# Substitutions in a nanobody against a DUF1659 domain-containing protein

The target is a DUF1659 domain-containing protein from Bacillaceae.

Target sequence: MAVTNKLDTNIRLVYEAGQDEDGKMIVKRKSYNNVNIDATADDIFSAAQALASLCSLPLFTIERNDVTEIIE

Starting nanobody, numbered sequentially along the chain: DVQLVESGGGLVQPGGSLRLSCAASESISGIIALAWYRQGPGEQRELVAVIVDVVGAKYADSVKGRFTISRDNAKNMVYLLMSNLRPEDTAVYYCNRSINAPWGQGTQVTVSS

This is the structural model for those sequences.
């Protein structure tokens, strides 16, 4: 039976950085690599909110990217 | 759950220094973010400093250059080294891992001549 193993977790904080001339939102992304793979969504959310509270730009969303391998 | 207990507060003169300590009941090596907050009289609790795994330390503008957050995973401790203290730094200081986690009693820092 195949199983998955999580190898790495990266997160991106996506901030609102104004609007373009068509009124569409411009975003600024800050990526953080090698986050603890066992981090919960609550842990990541709390870390991101703390980091965002120190930024002048409003936080739009938080993205989590997990890299996994599939093995037997 | 990890319990966090703050200590090291006290009365200091303006320009003075203090090191706050936050002792954890369990290993903190898996906790991705640890932070210090403070609450002055009649004010809302505000973030002072956060240390996030792989990111490092970040600070509120009001304390940048004066405060240093650190963590010692081997001792299960979080520290806040405060220098060049000002009366405006007077507050109860709390450490926490998550805004959804229970808050401790905090440690009082009073900066007064």
């Amino acid at each position: 039976m195949a199983v998955t193993n999580k190898l790495d977790t990266n997160i991106r904080l996506v901030y609102e950085a104004g609007q373009d001339e068509d009124g569409k939102m411009i975003v600024k992304r800050k990526s953080y690599n090698n986050v603890n793979i066992d981090a919960t969504a609550d842990d990541i959310f709390s870390a991101a909110q703390a980091l965002a509270s120190l930024c002048s730009l409003p936080l739009f969303t938080i993205e989590r990217n997990d890299v996994t391998e599939i093995i037997e | 759950d990890v319990q966090l207990v703050e200590s090291g507060g006290g009365l200091v003169q303006p320009g003075g220094s203090l090191r706050l300590s936050c002792a954890a009941s369990e290993s903190i090596s898996g906790i991705i973010a640890l932070a210090w907050y403070r609450q002055g009289p009649g004010e809302q609790r505000e973030l002072v400093a956060v240390i996030v795994d792989v990111v490092g330390a970040k600070y509120a503008d009001s304390v940048k250059g004066r405060f240093t957050i650190s963590r010692d995973n081997a001792k299960n401790m979080v520290y806040l080294l405060m220098s060049n203290l000002r009366p405006e730094d007077t507050a109860v200081y709390y450490c926490n891992r998550s805004i959804n986690a229970p808050w401790g009693q905090g440690t009082q820092v009073t900066v007064s001549s």

Every structure and binding outcome here comes from computational prediction rather than measurement.

## Step 1

Q: Is K58->F, in the binder's CDR2, expected to increase affinity for the target?

A: No, little change is expected. K58 lies against target L51, and phenylalanine keeps that contact while also reaching target Y32. An aromatic ring suits such neighbours, yet brings no clear gain. The starting design remains the baseline.

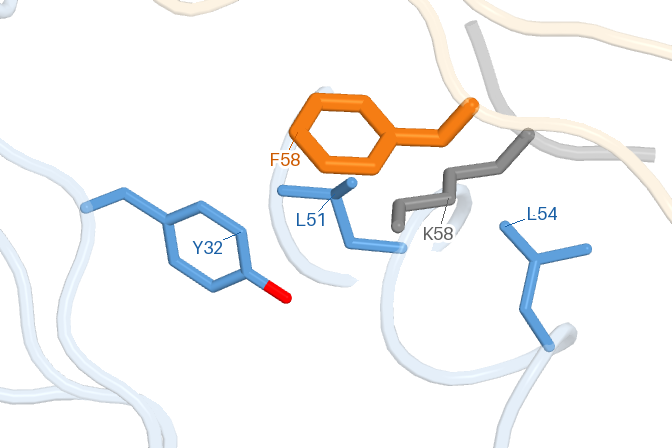
K58->F beside target Y32, L51 and L54, with the old side chain gray, the new one orange and target residues blue. Dashes in these pictures mark polar contacts in a single prediction; the text goes by what most predictions agree on, which may be fewer bonds.

## Step 2

Q: Does R97->N, in CDR3, leave the target bound more firmly than the baseline does?

A: No, it is predicted to be bound less firmly. R97 forms a salt bridge with target D43, which the shorter, neutral asparagine cannot make. The variant has no reliable modelled placement, so the lost charge pair is only a likely cause. R97 stays.

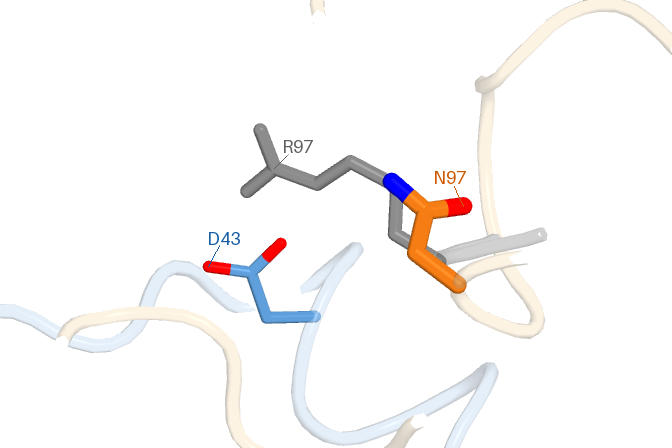
R97->N near target D43.

## Step 3

Q: Is binding enhanced by V54->N, in CDR2?

A: No, predicted binding is essentially unaltered. Valine rests against target N34; asparagine does too, and adds a hydrogen bond to its backbone. That bond may merely replace one with water. The baseline is unchanged.

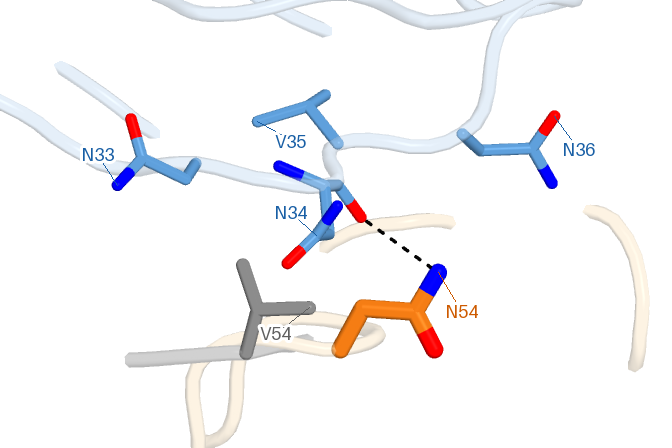
V54->N along target N33, N34, V35 and N36.

## Step 4

Q: With V54->H and K58->F in CDR2 and S98->L in CDR3, would the binder hold the target more firmly?

A: Yes, far more firmly in the prediction. L98 trades serine's hydrogen bond to target S46 for nonpolar contact with S46 and A50 on the target's helix. F58 again meets target Y32 and L51, while H54 only grazes target N33 and N34.

Elsewhere, binder I32 gains target N36 but loses I44 and A47, binder V55 gains V35, binder I99 gains S46, and binder V50 draws back from A50. K58->F did little alone, and the other substitutions are not tested singly, so the credit belongs to the combination. All three enter the new baseline.

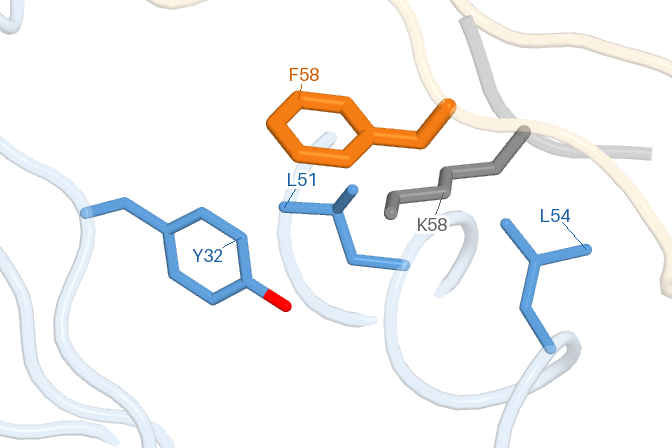
K58->F, one of this step's substitutions, with target Y32, L51 and L54.

## Step 5

Q: How does binding shift, if at all, with I32->M in CDR1?

A: Predicted binding shifts upward. Isoleucine touches target N36, A39 and D43, whereas methionine lies against D43 and I44. Its flexible, unbranched chain may fit better against the hydrophobic I44. M32 joins the baseline.

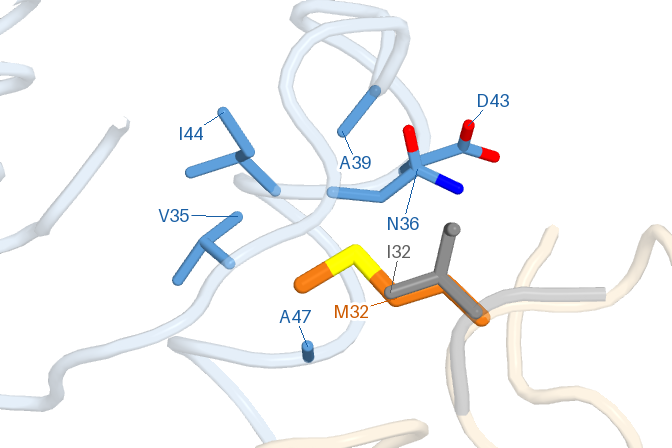
I32->M among target V35, N36, A39, D43, I44 and A47.

## Step 6

Q: Is F58->Y, in CDR2, expected to raise affinity?

A: No, it is expected to stay about the same. Both rings sit against target Y32 and L51, and the added hydroxyl shows no new interaction. The baseline keeps F58.

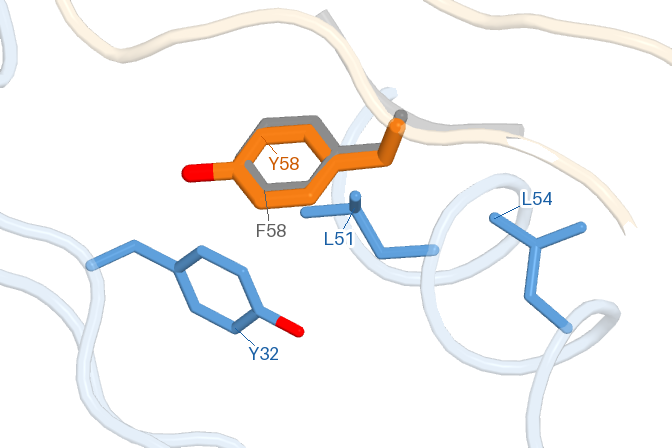
F58->Y next to target Y32, L51 and L54.

## Step 7

Q: Does H54->T, in CDR2, leave the target more firmly bound?

A: No, about as firmly, according to the model. Histidine only brushes target N33 and N34, while threonine hydrogen-bonds to the backbone of N34 and N36. Binder V52 also gains contact with target A47. As in step 3, hydrogen bonding to this loop brings no evident benefit, and H54 stays.

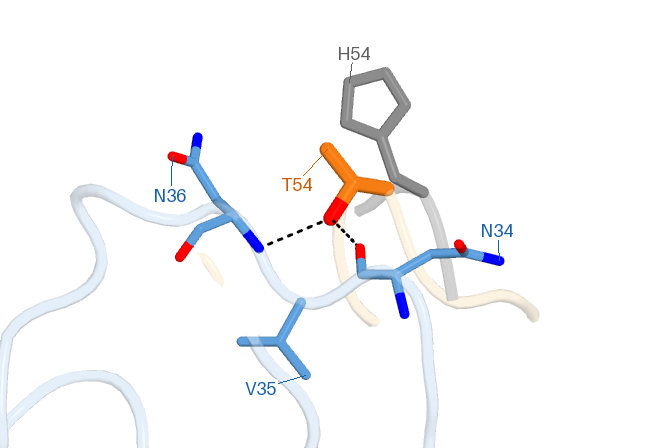
H54->T beside target N34, V35 and N36.

## Step 8

Q: Is binding enhanced by V55->Y, in CDR2?

A: No, predicted binding is greatly diminished. Valine nestles against target Y32 and V35, and with tyrosine the model cannot settle on a trustworthy complex. The ring may be too large for this site. V55 is retained.

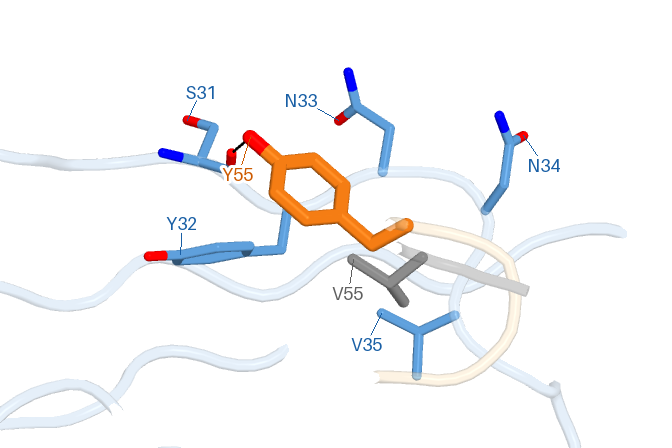
V55->Y near target S31, Y32, N33, N34 and V35.

## Step 9

Q: Would D53->L and V55->L in CDR2, together with L98->M in CDR3, give a firmer hold?

A: No, the predicted hold is much weaker. Position 53 loses its charge and stays peripheral, skimming target N36 instead of N34. L55 keeps valine's partners, target Y32 and V35. M98 retains target S46 but loses A50, and binder M32 gains target A47. These modest changes do not explain so large a drop, and no single substitution can be blamed. None is kept.

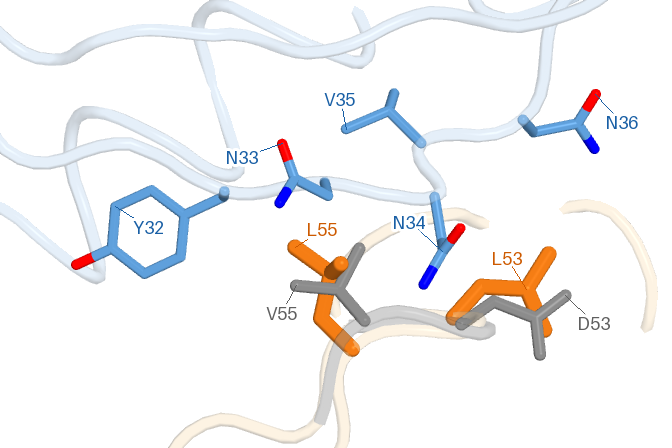
V55->L and D53->L along target Y32, N33, N34, V35 and N36.

## Step 10

Q: Which way, if any, does binding move with A33->I in CDR1?

A: It moves sharply downward in the prediction. Binder A33 meets target A47, and the isoleucine variant yields no dependable binding geometry. Two alanines allow a close approach that a bulky, branched side chain would probably obstruct. The baseline keeps A33.

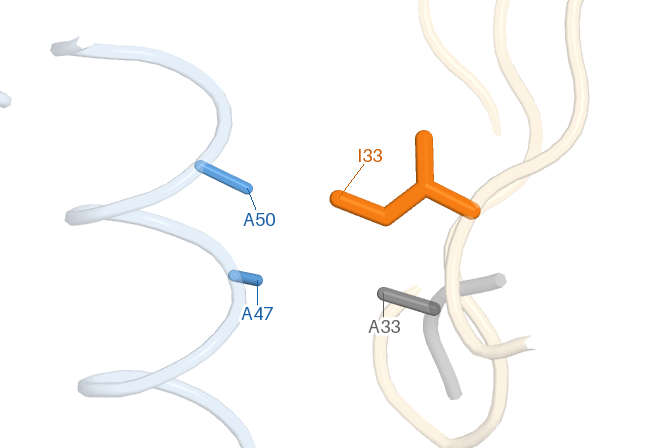
A33->I facing target A47 and A50.

## Step 11

Q: Is V55->W, in CDR2, expected to increase affinity?

A: No, a large decrease is expected. Tryptophan keeps valine's contacts with target Y32 and V35 and extends to I11, L13, A47 and L51. Binder V52 and L98 gain target A47, but binder A33 loses it. Together with step 8, this suggests that a large ring disturbs the surrounding fit, however much it touches. V55 stays.

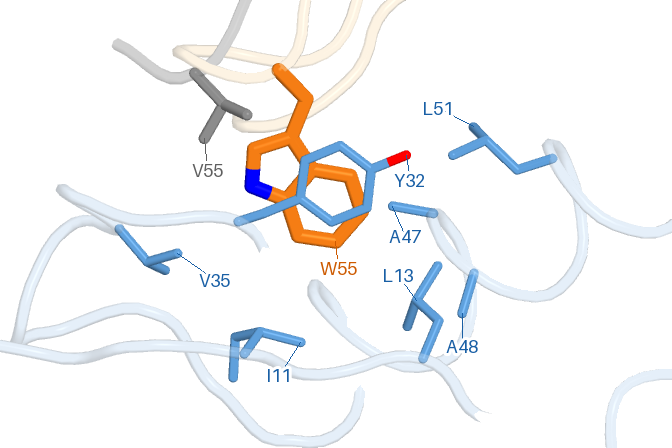
V55->W among target I11, L13, Y32, V35, A47, A48 and L51.

## Step 12

Q: Does V50->T, in CDR2, leave the target bound more firmly than the baseline does?

A: No, far less firmly, by prediction. Valine makes only light contact with target A50, L51 and L54, and the threonine variant cannot be placed with confidence. The side chains are similar in shape, so the cost may come from putting a hydroxyl in nonpolar surroundings. V50 is kept.

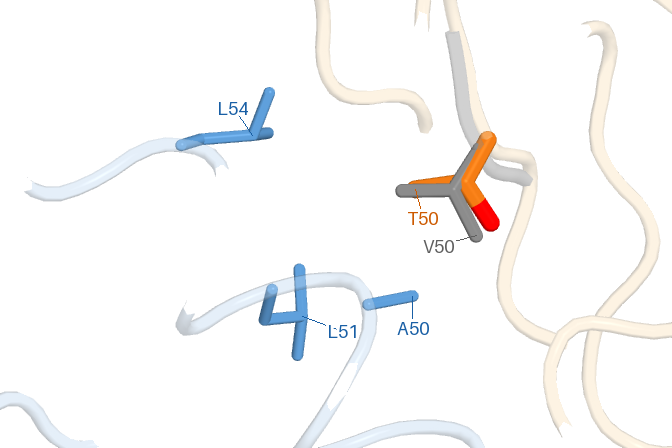
V50->T, laid onto the baseline's pose, near target A50, L51 and L54.

## Step 13

Q: Is binding enhanced by combining M32->I in CDR1, H54->V in CDR2 and L98->T in CDR3?

A: No, computed binding is greatly diminished. I32 keeps target D43 but exchanges I44 for A39. V54 rests on target N34, which histidine only grazed. T98 touches target S46 and A50 as leucine does, though it is smaller and more polar. Binder V52 gains target L51, and binder I99 gains F45.

Undoing step 5 probably contributes, but the individual effects cannot be separated. The baseline stands.

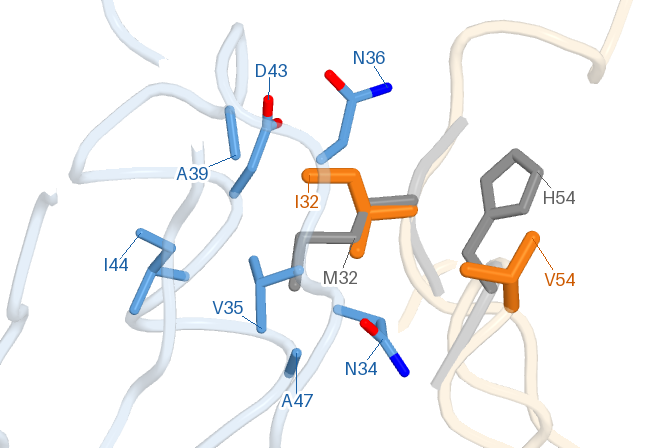
M32->I and H54->V with target N34, V35, N36, A39, D43, I44 and A47.

## Step 14

Q: With Y59->F in CDR2, would the binder grip the target more firmly?

A: No, the modelled grip is about the same. Either ring makes only glancing contact with target L54, so the hydroxyl seems to matter little. Y59 remains.

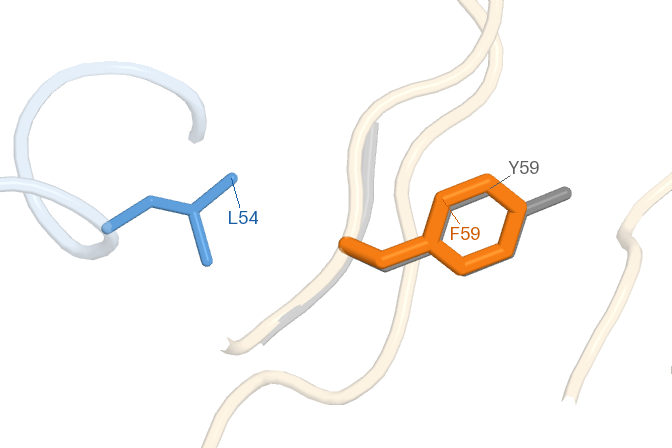
Y59->F near target L54.

## Step 15

Q: How does binding respond to I99->V, in CDR3?

A: Predicted binding hardly shifts. Isoleucine lies against target D43 and S46, while the shorter valine just reaches D42 and S46. Isoleucine's closer contact apparently contributes little. The baseline keeps I99.

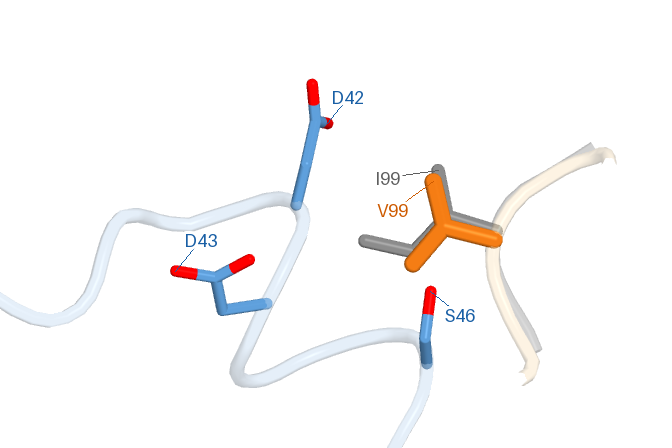
I99->V beside target D42, D43 and S46.

## Step 16

Q: Is I99->L, in CDR3, expected to raise affinity?

A: Yes, an increase is expected. Leucine exchanges target D43 for D42, keeps S46 and adds a hydrogen bond to S46 through its own backbone. Binder L98 loses target A50. Leucine branches farther from the backbone than isoleucine or valine, which may let the loop settle against the helix. L99 enters the baseline.

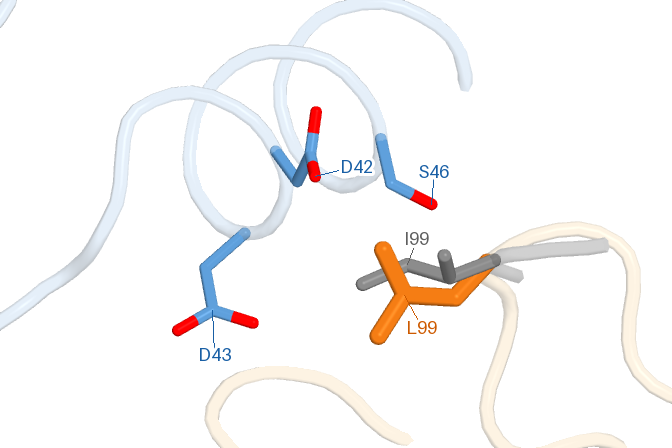
I99->L beside target D42, D43 and S46.

## Step 17

Q: Does L99->F, in CDR3, leave the target more firmly bound?

A: No, it is predicted to be bound much less firmly. Leucine fits against target D42 and S46 with its backbone hydrogen bond, whereas phenylalanine gives no credible modelled complex. The rigid ring may be too bulky here. L99 stays.

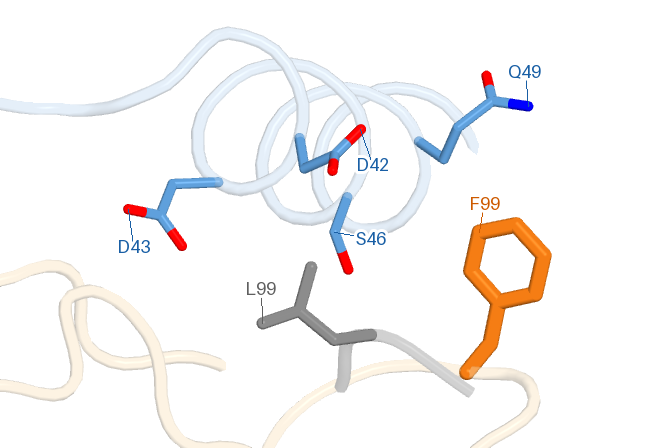
L99->F, laid onto the baseline's pose, near target D42, D43, S46 and Q49.

## The final design

The best design carries I32->M, V54->H, K58->F, S98->L and I99->L. Its interface is modelled with confidence, and it is predicted to bind far better than the starting nanobody.

Final sequence: DVQLVESGGGLVQPGGSLRLSCAASESISGIMALAWYRQGPGEQRELVAVIVDHVGAFYADSVKGRFTISRDNAKNMVYLLMSNLRPEDTAVYYCNRLLNAPWGQGTQVTVSS

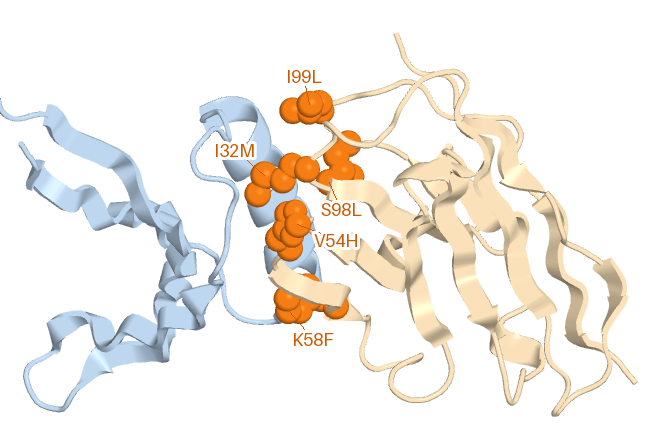
The final complex, with the target pale blue, the binder pale orange and side chains that differ from the start as orange spheres.

## What this target wants from a binder

The predictions favor closely fitted, mostly nonpolar side chains along the target's helix from D42 to L54 and against its nearby Y32 and V35.

On the helix, they favor a flexible methionine at binder position 32 against target D43 and I44, a small alanine at 33 against A47, and leucine at 99 against D42 and S46. Binder L98 also meets target S46, though its benefit is seen only in combination. The framework's L47, never varied, covers target A50 and L54. Binder R97 is favored over asparagine, although its starting salt bridge to target D43 is not among the final design's main contacts.

In CDR2, the predictions favor a compact valine at 55 against target Y32 and V35, and a nonpolar valine at 50. Phenylalanine or tyrosine serves at 58 against target Y32 and L51. Positions 54 and 59 tolerate the single substitutions tried, and hydrogen bonds from 54 bring no clear gain.

The changes to avoid are extra bulk at binder position 33, aromatic rings at 55 or 99, and a polar group at 50. On this surface, predicted binding appears to depend more on fit than on how much a side chain touches.